# Nanobody substitutions against a MoaD/ThiS family protein

The target is a MoaD/ThiS family protein: MELMLRFFANFRETVGQKTIRREYADGSTVGDVLRDLSDEHPKMELFDDDGSLREYLTVMKEGRDITYIDGLETELTDGDRVSVFPPVAGGSRSSPHATHR

The starting nanobody, numbered sequentially along its chain: QLQLVESGGGLVQAGGSMRLSCAASGSIINSDMGWHRQAPGKQRELVAAIDSKRTLYDDSVKGRFTISRDNTKNTVYLQMNSLKVEDTAVYYCARLPFAGSDLDYWGQGTQVTVSS

Predicted structure:
């Protein structure tokens, strides 16, 4: 099956392309794809030392975050788009628009 | 450093429309930008993202929300139509990390409350 891998922000810069078309065996999962990407581009740091996906990453199958499907075990089908976003931390705790002191 | 300020939130009836704005203190022309939201008791989730040409939407908002940018005003927008009670959340504008920078940038957020 053919997949479209989409990269945003610094992941696009690390991979060197916005989009990669790639062949995978039928029944491959998001985890299989992300492990391949991690091996090819260690600087993406997709996985923690225990083999789990790094916190605050967003990975989408089509337009749905895989955490709402089966996570790394999410099955892929021909023509699926997998989009990978780097972590974005922050929020109310140390917001830039808040007075620091 | 870059500051992001969200505005345009408030109370709206289900089925209504609202436009959020995110003003940046500096140029965002080379930045990928996103809108995220966090409902009470839930984790922050990506709603929409935009680079120079590509957009991406969470399935829960596809066909209802539109992300856009005006690089001359250093502003990102989220047009929200056909609002649902489930869209109630604090909405955050973010600049996604890019090469040579590990800094994450978030605004303070703007509350959107959709009443039935």
């Amino acid at each position: 099956m053919e997949l479209m891998l989409r990269f945003f922000a610094n992941f696009r810069e690390t991979v060197g392309q916005k989009t990669i078309r790639r062949e995978y065996a039928d029944g491959s999962t998001v985890g299989d794809v992300l492990r391949d990407l991690s091996d090819e581009h260690p600087k993406m740091e997709l996985f923690d030392d225990d083999g789990s996906l790094r916190e605050y990453l967003t990975v989408m199958k089509e337009g749905r975050d895989i955490t709402y499907i089966d996570g790394l075990e999410t099955e892929l089908t021909d023509g699926d788009r997998v989009s990978v976003f780097p972590p974005v931390a922050g929020g109310s705790r140390s917001s830039p628009h808040a007075t620091h002191r | 450093q870059l500051q992001l300020v969200e505005s345009g939130g408030g109370l709206v009836q289900a089925g209504g429309s609202m436009r959020l704005s995110c003003a940046a203190s500096g140029s965002i022309i080379n930045s990928d930008m996103g809108w995220h939201r966090q409902a009470p008791g839930k984790q922050r989730e990506l709603v929409a993202a935009i680079d120079s040409k590509r957009t991406l939407y969470d399935d829960s908002v596809k066909g209802r929300f539109t992300i856009s940018r005006d690089n001359t005003k250093n502003t990102v927008y989220l047009q929200m139509n056909s609002l649902k009670v489930e869209d109630t959340a604090v909405y955050y504008c973010a600049r996604l990390p890019f090469a040579g920078s590990d800094l994450d940038y978030w605004g303070q957020g703007t509350q959107v409350t959709v009443s039935s």

All structures and binding outcomes here are computed rather than measured.

## Step 1: Asparagine 30 to glycine

The binder's Asn30, in CDR1, has no steady contact with the target. With glycine in its place, predicted binding stays about the same. Gly30 only grazes the target's Arg12, so probably little is at stake. The starting design remains the reference, the design to beat.

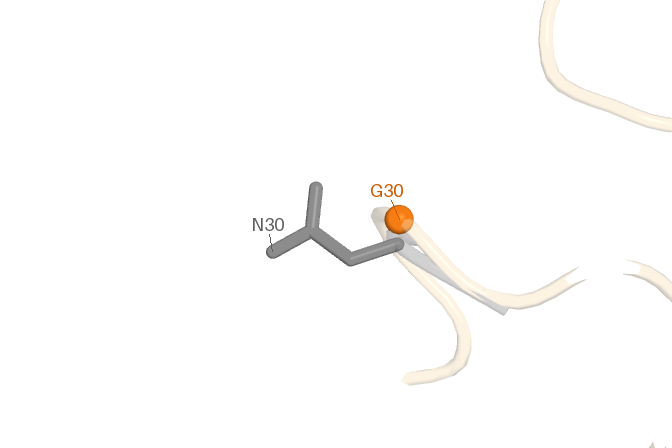
Asparagine 30 to glycine, with the old side chain gray and the new orange; target residues, blue in other close-ups, are too distant to appear. Each close-up shows one of several predicted models, with close polar atoms joined by dashes; only those that persist from model to model count as bonds in the text.

## Step 2: Leucine 56 to tryptophan

Leu56, in CDR2, rests against Phe8, Met60 and Phe85 on the target's strands. Tryptophan here is predicted to reduce affinity. The variant cannot be placed reliably, but its double ring may be too bulky for this hydrophobic patch.

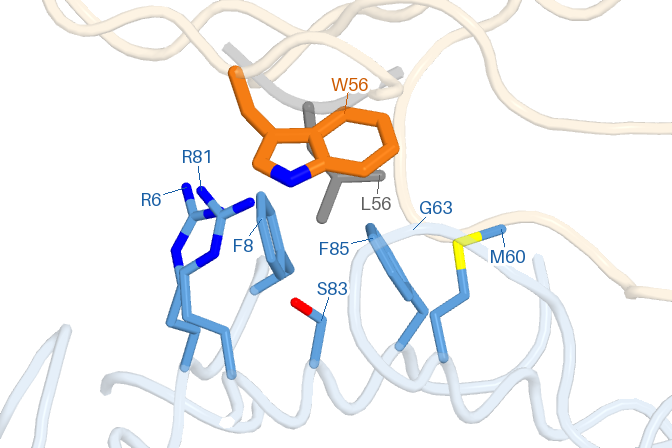
Leucine 56 to tryptophan, with target Phe8, Met60 and Phe85.

## Step 3: Phenylalanine 98 to tyrosine

Phe98, in CDR3, brushes the target's Asn10 and Glu13. The computed consequence of tyrosine for complex formation: little difference. Tyr98 only skims the target's Ala9 and Asn10, and its added hydroxyl apparently finds no useful partner. The reference keeps phenylalanine.

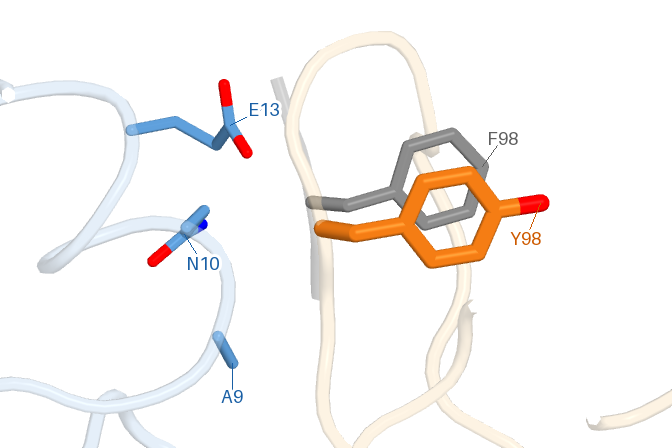
Phenylalanine 98 to tyrosine, with target Ala9, Asn10 and Glu13.

## Step 4: Aspartate 32 to leucine

Asp32, in CDR1, forms a salt bridge with the target's Arg12 and lies against its Ala9, hydrogen bonding to that backbone. According to the structural model, leucine decreases binding. Its contacts are uncertain, but a hydrocarbon side chain can make neither polar interaction, which likely explains the loss.

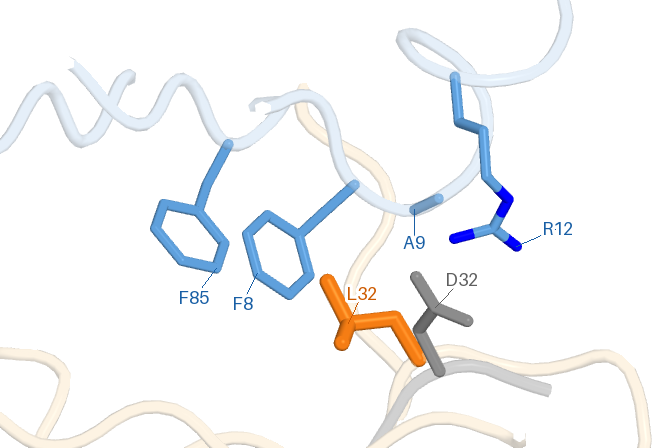
Aspartate 32 to leucine, laid onto the earlier design's pose, with target Phe8, Ala9 and Arg12.

## Step 5: Arginine 54 to leucine

Arg54, in CDR2, leans on the target's Phe8 and Lys18 and hydrogen bonds to its backbone at Phe7 and Lys18. It also sits near the target's like-charged Arg6 and Arg12. The leucine mutant is expected to bind less tightly than the reference. No dependable pose emerges; leucine removes the repulsion but may offer nothing to replace the hydrogen bonds.

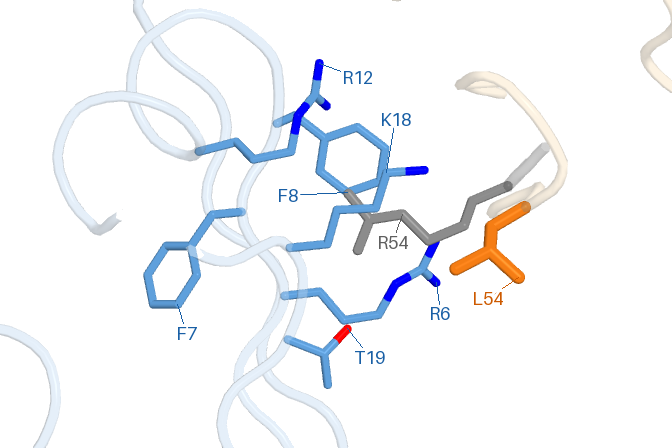
Arginine 54 to leucine, with target Arg6, Phe8, Arg12 and Lys18.

## Step 6: Leucine 56 to histidine, aspartate 104 to asparagine

The binder's Leu56 covers the hydrophobic patch, while Asp104, in CDR3, touches Val88 and Ala89 in a target loop. With both substitutions, predicted recognition about equals that of the reference. The placement is too uncertain to explain why, and neither is kept.

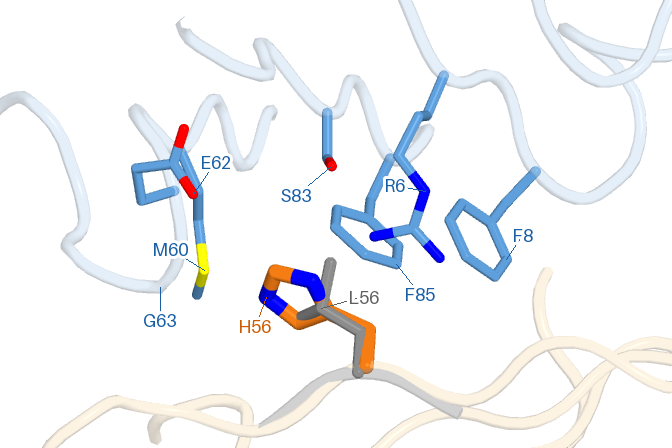
Leucine 56 to histidine, with target Phe8, Met60 and Phe85.

## Step 7: Proline 97 to serine

Pro97, in CDR3, sits against the target's Pro86 and shares a backbone hydrogen bond with its Asn10. When serine is introduced, binding is expected to weaken. The new contacts are unclear, but proline's ring may both supply packing and hold the loop in shape.

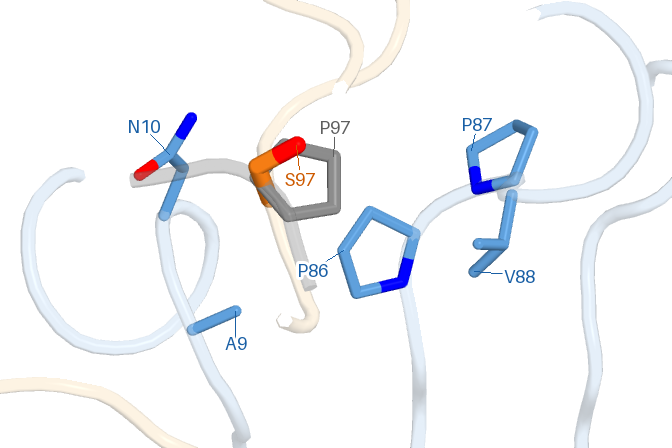
Proline 97 to serine, with target Asn10, Pro86 and Pro87.

## Step 8: Arginine 54 to aspartate

The binder's Arg54 makes its hydrogen bonds amid the target's positive Arg6, Arg12 and Lys18. Aspartate is predicted to enhance affinity. Asp54 lies against that lysine and forms a salt bridge with it, so trading repulsion for attraction probably outweighs the lost bonds. This variant becomes the reference.

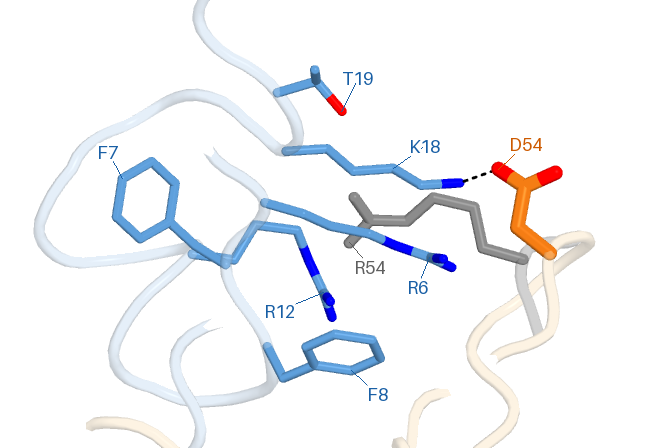
Arginine 54 to aspartate, with target Arg6, Arg12 and Lys18.

## Step 9: Phenylalanine 98 to glycine

The binder's Phe98 still makes only glancing contact with the target's Asn10 and Glu13. The modelled effect of removing its ring: essentially no change in binding. Gly98 brushes the same residues, and the binder's Leu96 gains contact with the target's Val88. The ring seems dispensable, but the reference stays as it is.

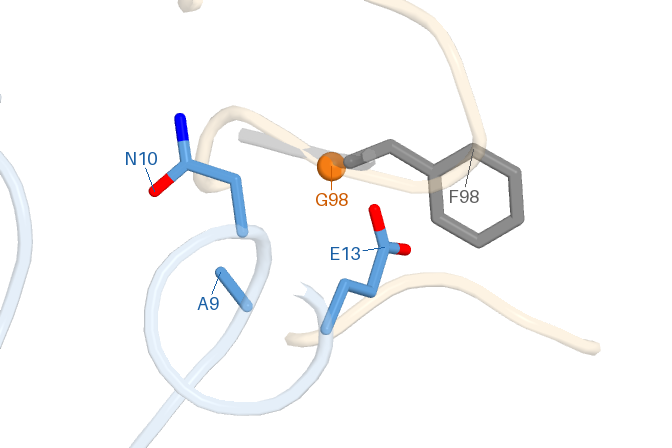
Phenylalanine 98 to glycine, with target Ala9, Asn10 and Glu13.

## Step 10: Aspartate 54 to glycine

The binder's Asp54 pairs with the target's Lys18. In the model, glycine decreases binding. The pose is unresolved, but losing the salt bridge is the likely cost.

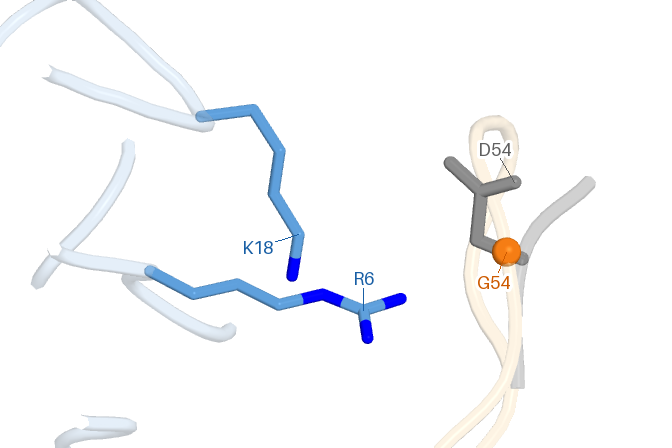
Aspartate 54 to glycine, with target Arg6 and Lys18.

## Step 11: Leucine 56 to tyrosine, aspartate 104 to phenylalanine

The binder's Leu56 meets the hydrophobic patch, and its Asp104 touches the target's Val88 and Ala89, hydrogen bonding to the latter's backbone. The double mutant is predicted to bind far more weakly than the reference. Two added rings may crowd the interface, but there is no trustworthy pose, and neither substitution can be blamed alone.

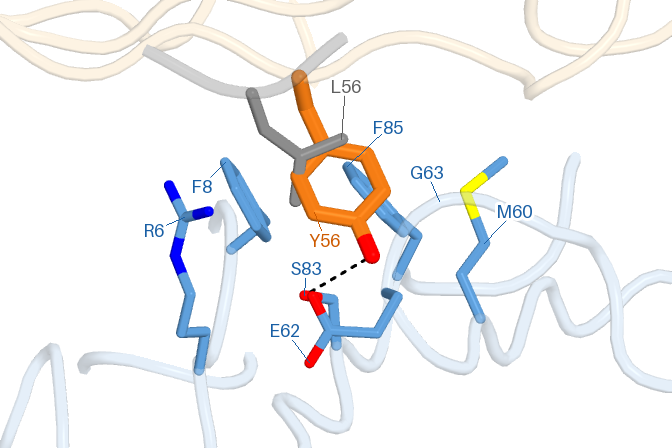
Leucine 56 to tyrosine, with target Phe8, Met60 and Phe85.

## Step 12: Leucine 96 to phenylalanine, phenylalanine 98 to glycine

In CDR3, Leu96 rests on the target's Phe8, and Phe98 grazes the target's Asn10 and Glu13. With both substitutions, predicted recognition is greatly improved, making this the new reference.

The binder shifts, and its Phe96 settles against the target's Phe85, Pro86 and Val88. Gly98 stays peripheral. The backbone of binder Pro97 gains a hydrogen bond to target Asn10, while binder Asp104 loses its bond to target Ala89. Since Gly98 alone is neutral in step 9, the larger ring on this nonpolar surface probably drives the gain, though glycine may help the loop accommodate it.

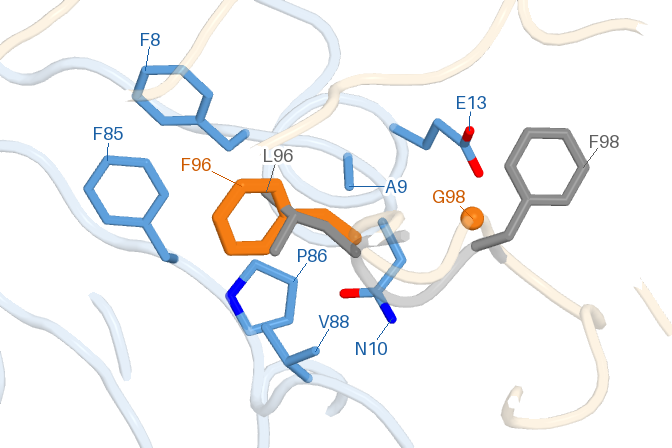
Leucine 96 to phenylalanine and phenylalanine 98 to glycine, with target Asn10, Phe85, Pro86 and Val88.

## Step 13: Aspartate 104 to asparagine

The binder's Asp104 now only skims the target's Ala89 and Gly90. When asparagine replaces it, binding is predicted to weaken. Asn104 nevertheless touches the target's Val88 and Ala89 and hydrogen bonds to its Pro87 backbone. Binder Pro97 loses its extra bond to target Asn10, which may matter, but the contacts do not clearly explain the result.

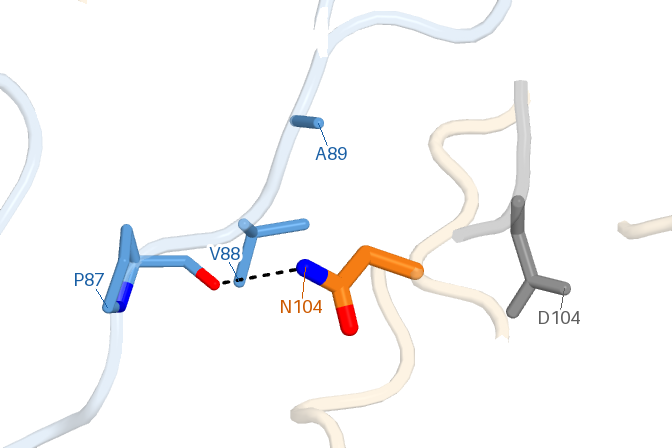
Aspartate 104 to asparagine, with target Pro87, Val88 and Ala89.

## Step 14: Aspartate 51 to tryptophan, tyrosine 105 to aspartate

Asp51, in CDR2, forms salt bridges with the target's Arg6 and Lys18; Tyr105, in CDR3, has no steady partner. Together the substitutions sharply reduce computed affinity. Trp51 lies against the target's Phe8, Asp105 makes no lasting contact, and the pose shifts, costing the binder's Asp54 and Leu56 some packing. The lost salt bridges are a plausible cause, though neither substitution is tested alone.

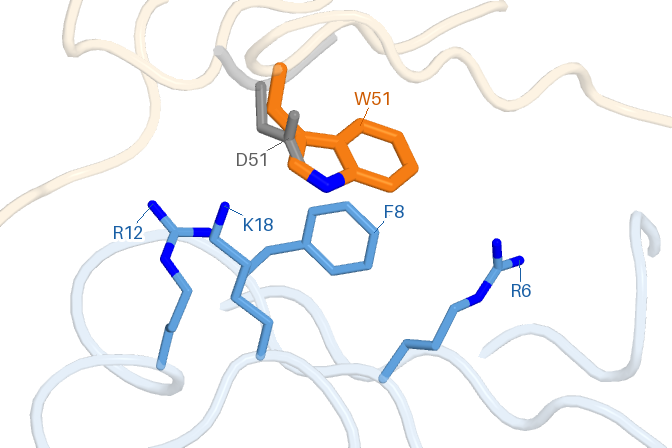
Aspartate 51 to tryptophan, with target Arg6, Phe8 and Lys18.

## Step 15: Aspartate 54 to glutamine, proline 97 to leucine

The binder's Asp54 pairs with target Lys18, while its Pro97 bonds to target Asn10 and nestles against target Pro86 and Pro87. According to the model, this pair of substitutions greatly decreases binding.

Gln54 hydrogen bonds to the target's Arg6, with no salt bridge. Leu97 keeps the backbone pairing and the Pro87 contact but loses Pro86, and binder Ala99 loses its bond to target Glu13. Both substitutions may contribute, through lost charge and a looser loop.

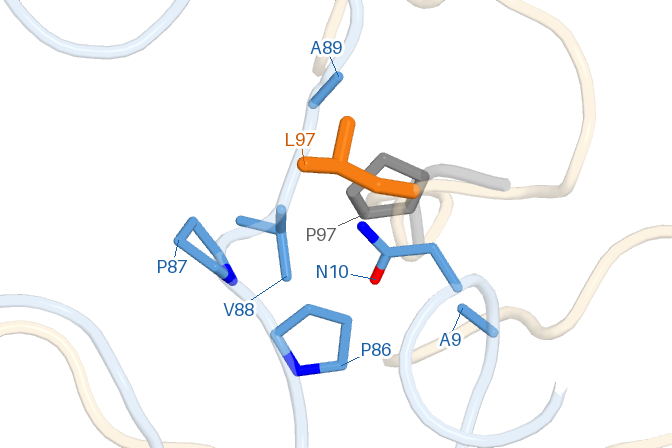
Proline 97 to leucine, with target Asn10, Pro86 and Pro87.

## Step 16: Aspartate 54 to glycine

The salt bridge from binder Asp54 to target Lys18 is tested again, now alongside Phe96 and Gly98. The glycine mutant is expected to bind far less tightly than the reference. Gly54 has no stable contact, the pose shifts, and binder Pro97 loses contact with target Pro87 and a bond to target Asn10. The salt bridge may therefore help position the whole binder.

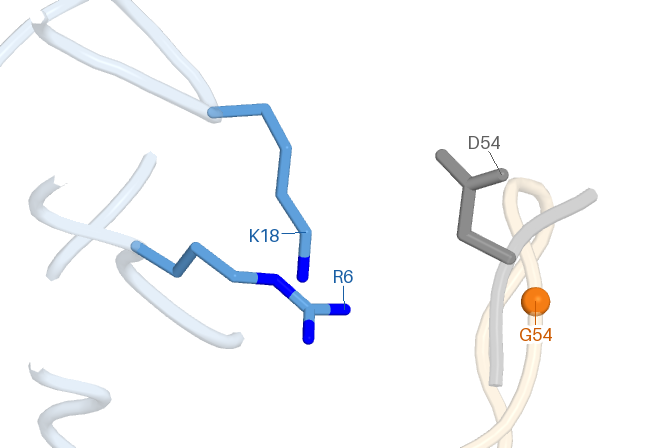
Aspartate 54 to glycine, with target Arg6 and Lys18.

## Step 17: Alanine 99 to leucine

Ala99, in CDR3, hydrogen bonds through its backbone to the target's Glu13. In the leucine variant, predicted recognition improves. Leu99 keeps that bond and lies against Asn10 and Glu13 on the target's helix, while binder Ala94 gains contact with target Val88. The longer side chain likely covers surface that alanine cannot reach. This becomes the reference.

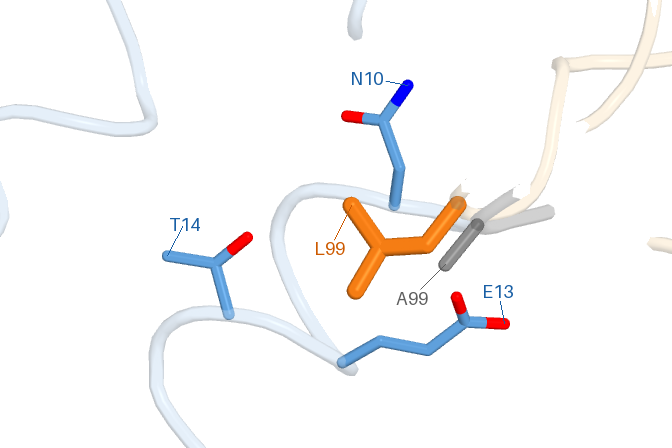
Alanine 99 to leucine, with target Asn10, Glu13 and Thr14.

## Step 18: Tyrosine 105 to leucine

The binder's Tyr105 now rests on the target's Pro96. With leucine there, binding is expected to weaken. Leu105 only grazes the target's Val88, and the binder's Asp32, Ala94 and Pro97 lose contacts, although Asp104 gains some. A flat aromatic ring probably suits the proline better.

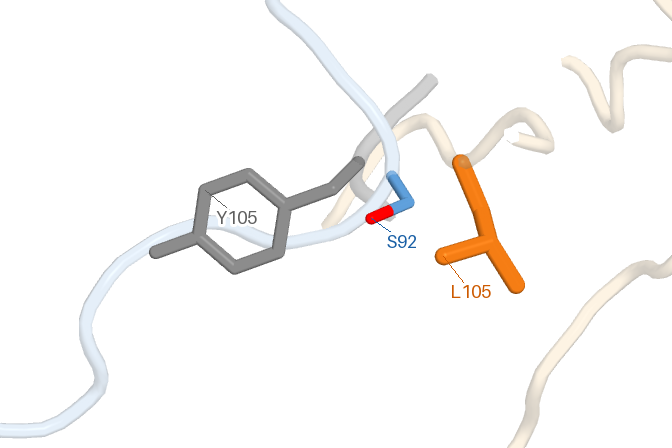
Tyrosine 105 to leucine, with the old binder laid onto the new pose and target Ser92 drawn.

## What this target wants

The best design comes from step 17 and carries Asp54, Phe96, Gly98 and Leu99. It is predicted to bind far better than the start, with a confidently modelled interface.

Its sequence: QLQLVESGGGLVQAGGSMRLSCAASGSIINSDMGWHRQAPGKQRELVAAIDSKDTLYDDSVKGRFTISRDNTKNTVYLQMNSLKVEDTAVYYCARFPGLGSDLDYWGQGTQVTVSS

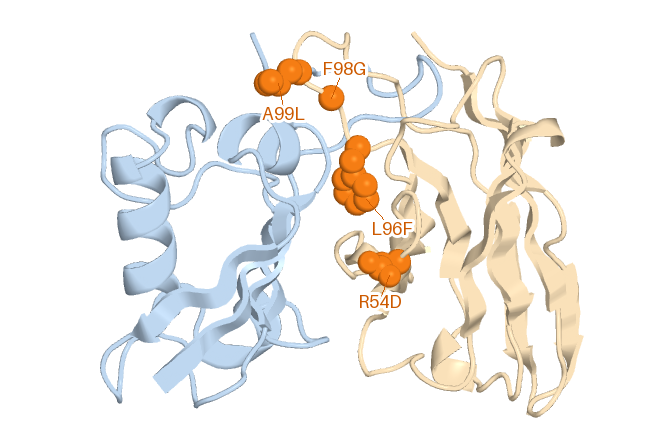
The final complex, with the target pale blue, the binder pale orange and side chains that differ from the start as orange spheres.

The predictions favor aspartates at binder positions 32 and 54, and probably 51, facing the target's Arg6, Arg12 and Lys18. Beside them, Leu56 suits the target's hydrophobic strands. In CDR3, they favor an aromatic ring at 96, proline at 97, leucine at 99 and tyrosine at 105, with aspartate preferred over asparagine at 104. The framework's Glu45, Leu46, Asp59 and Trp106 also contact the target but are untested, while binder positions 30 and 98 tolerate the substitutions tried.

The predictions argue against giving up those negative charges, putting tryptophan at 56 or replacing Pro97. Added bulk appears to pay where it extends packing while preserving the backbone hydrogen bonds to the target's helix.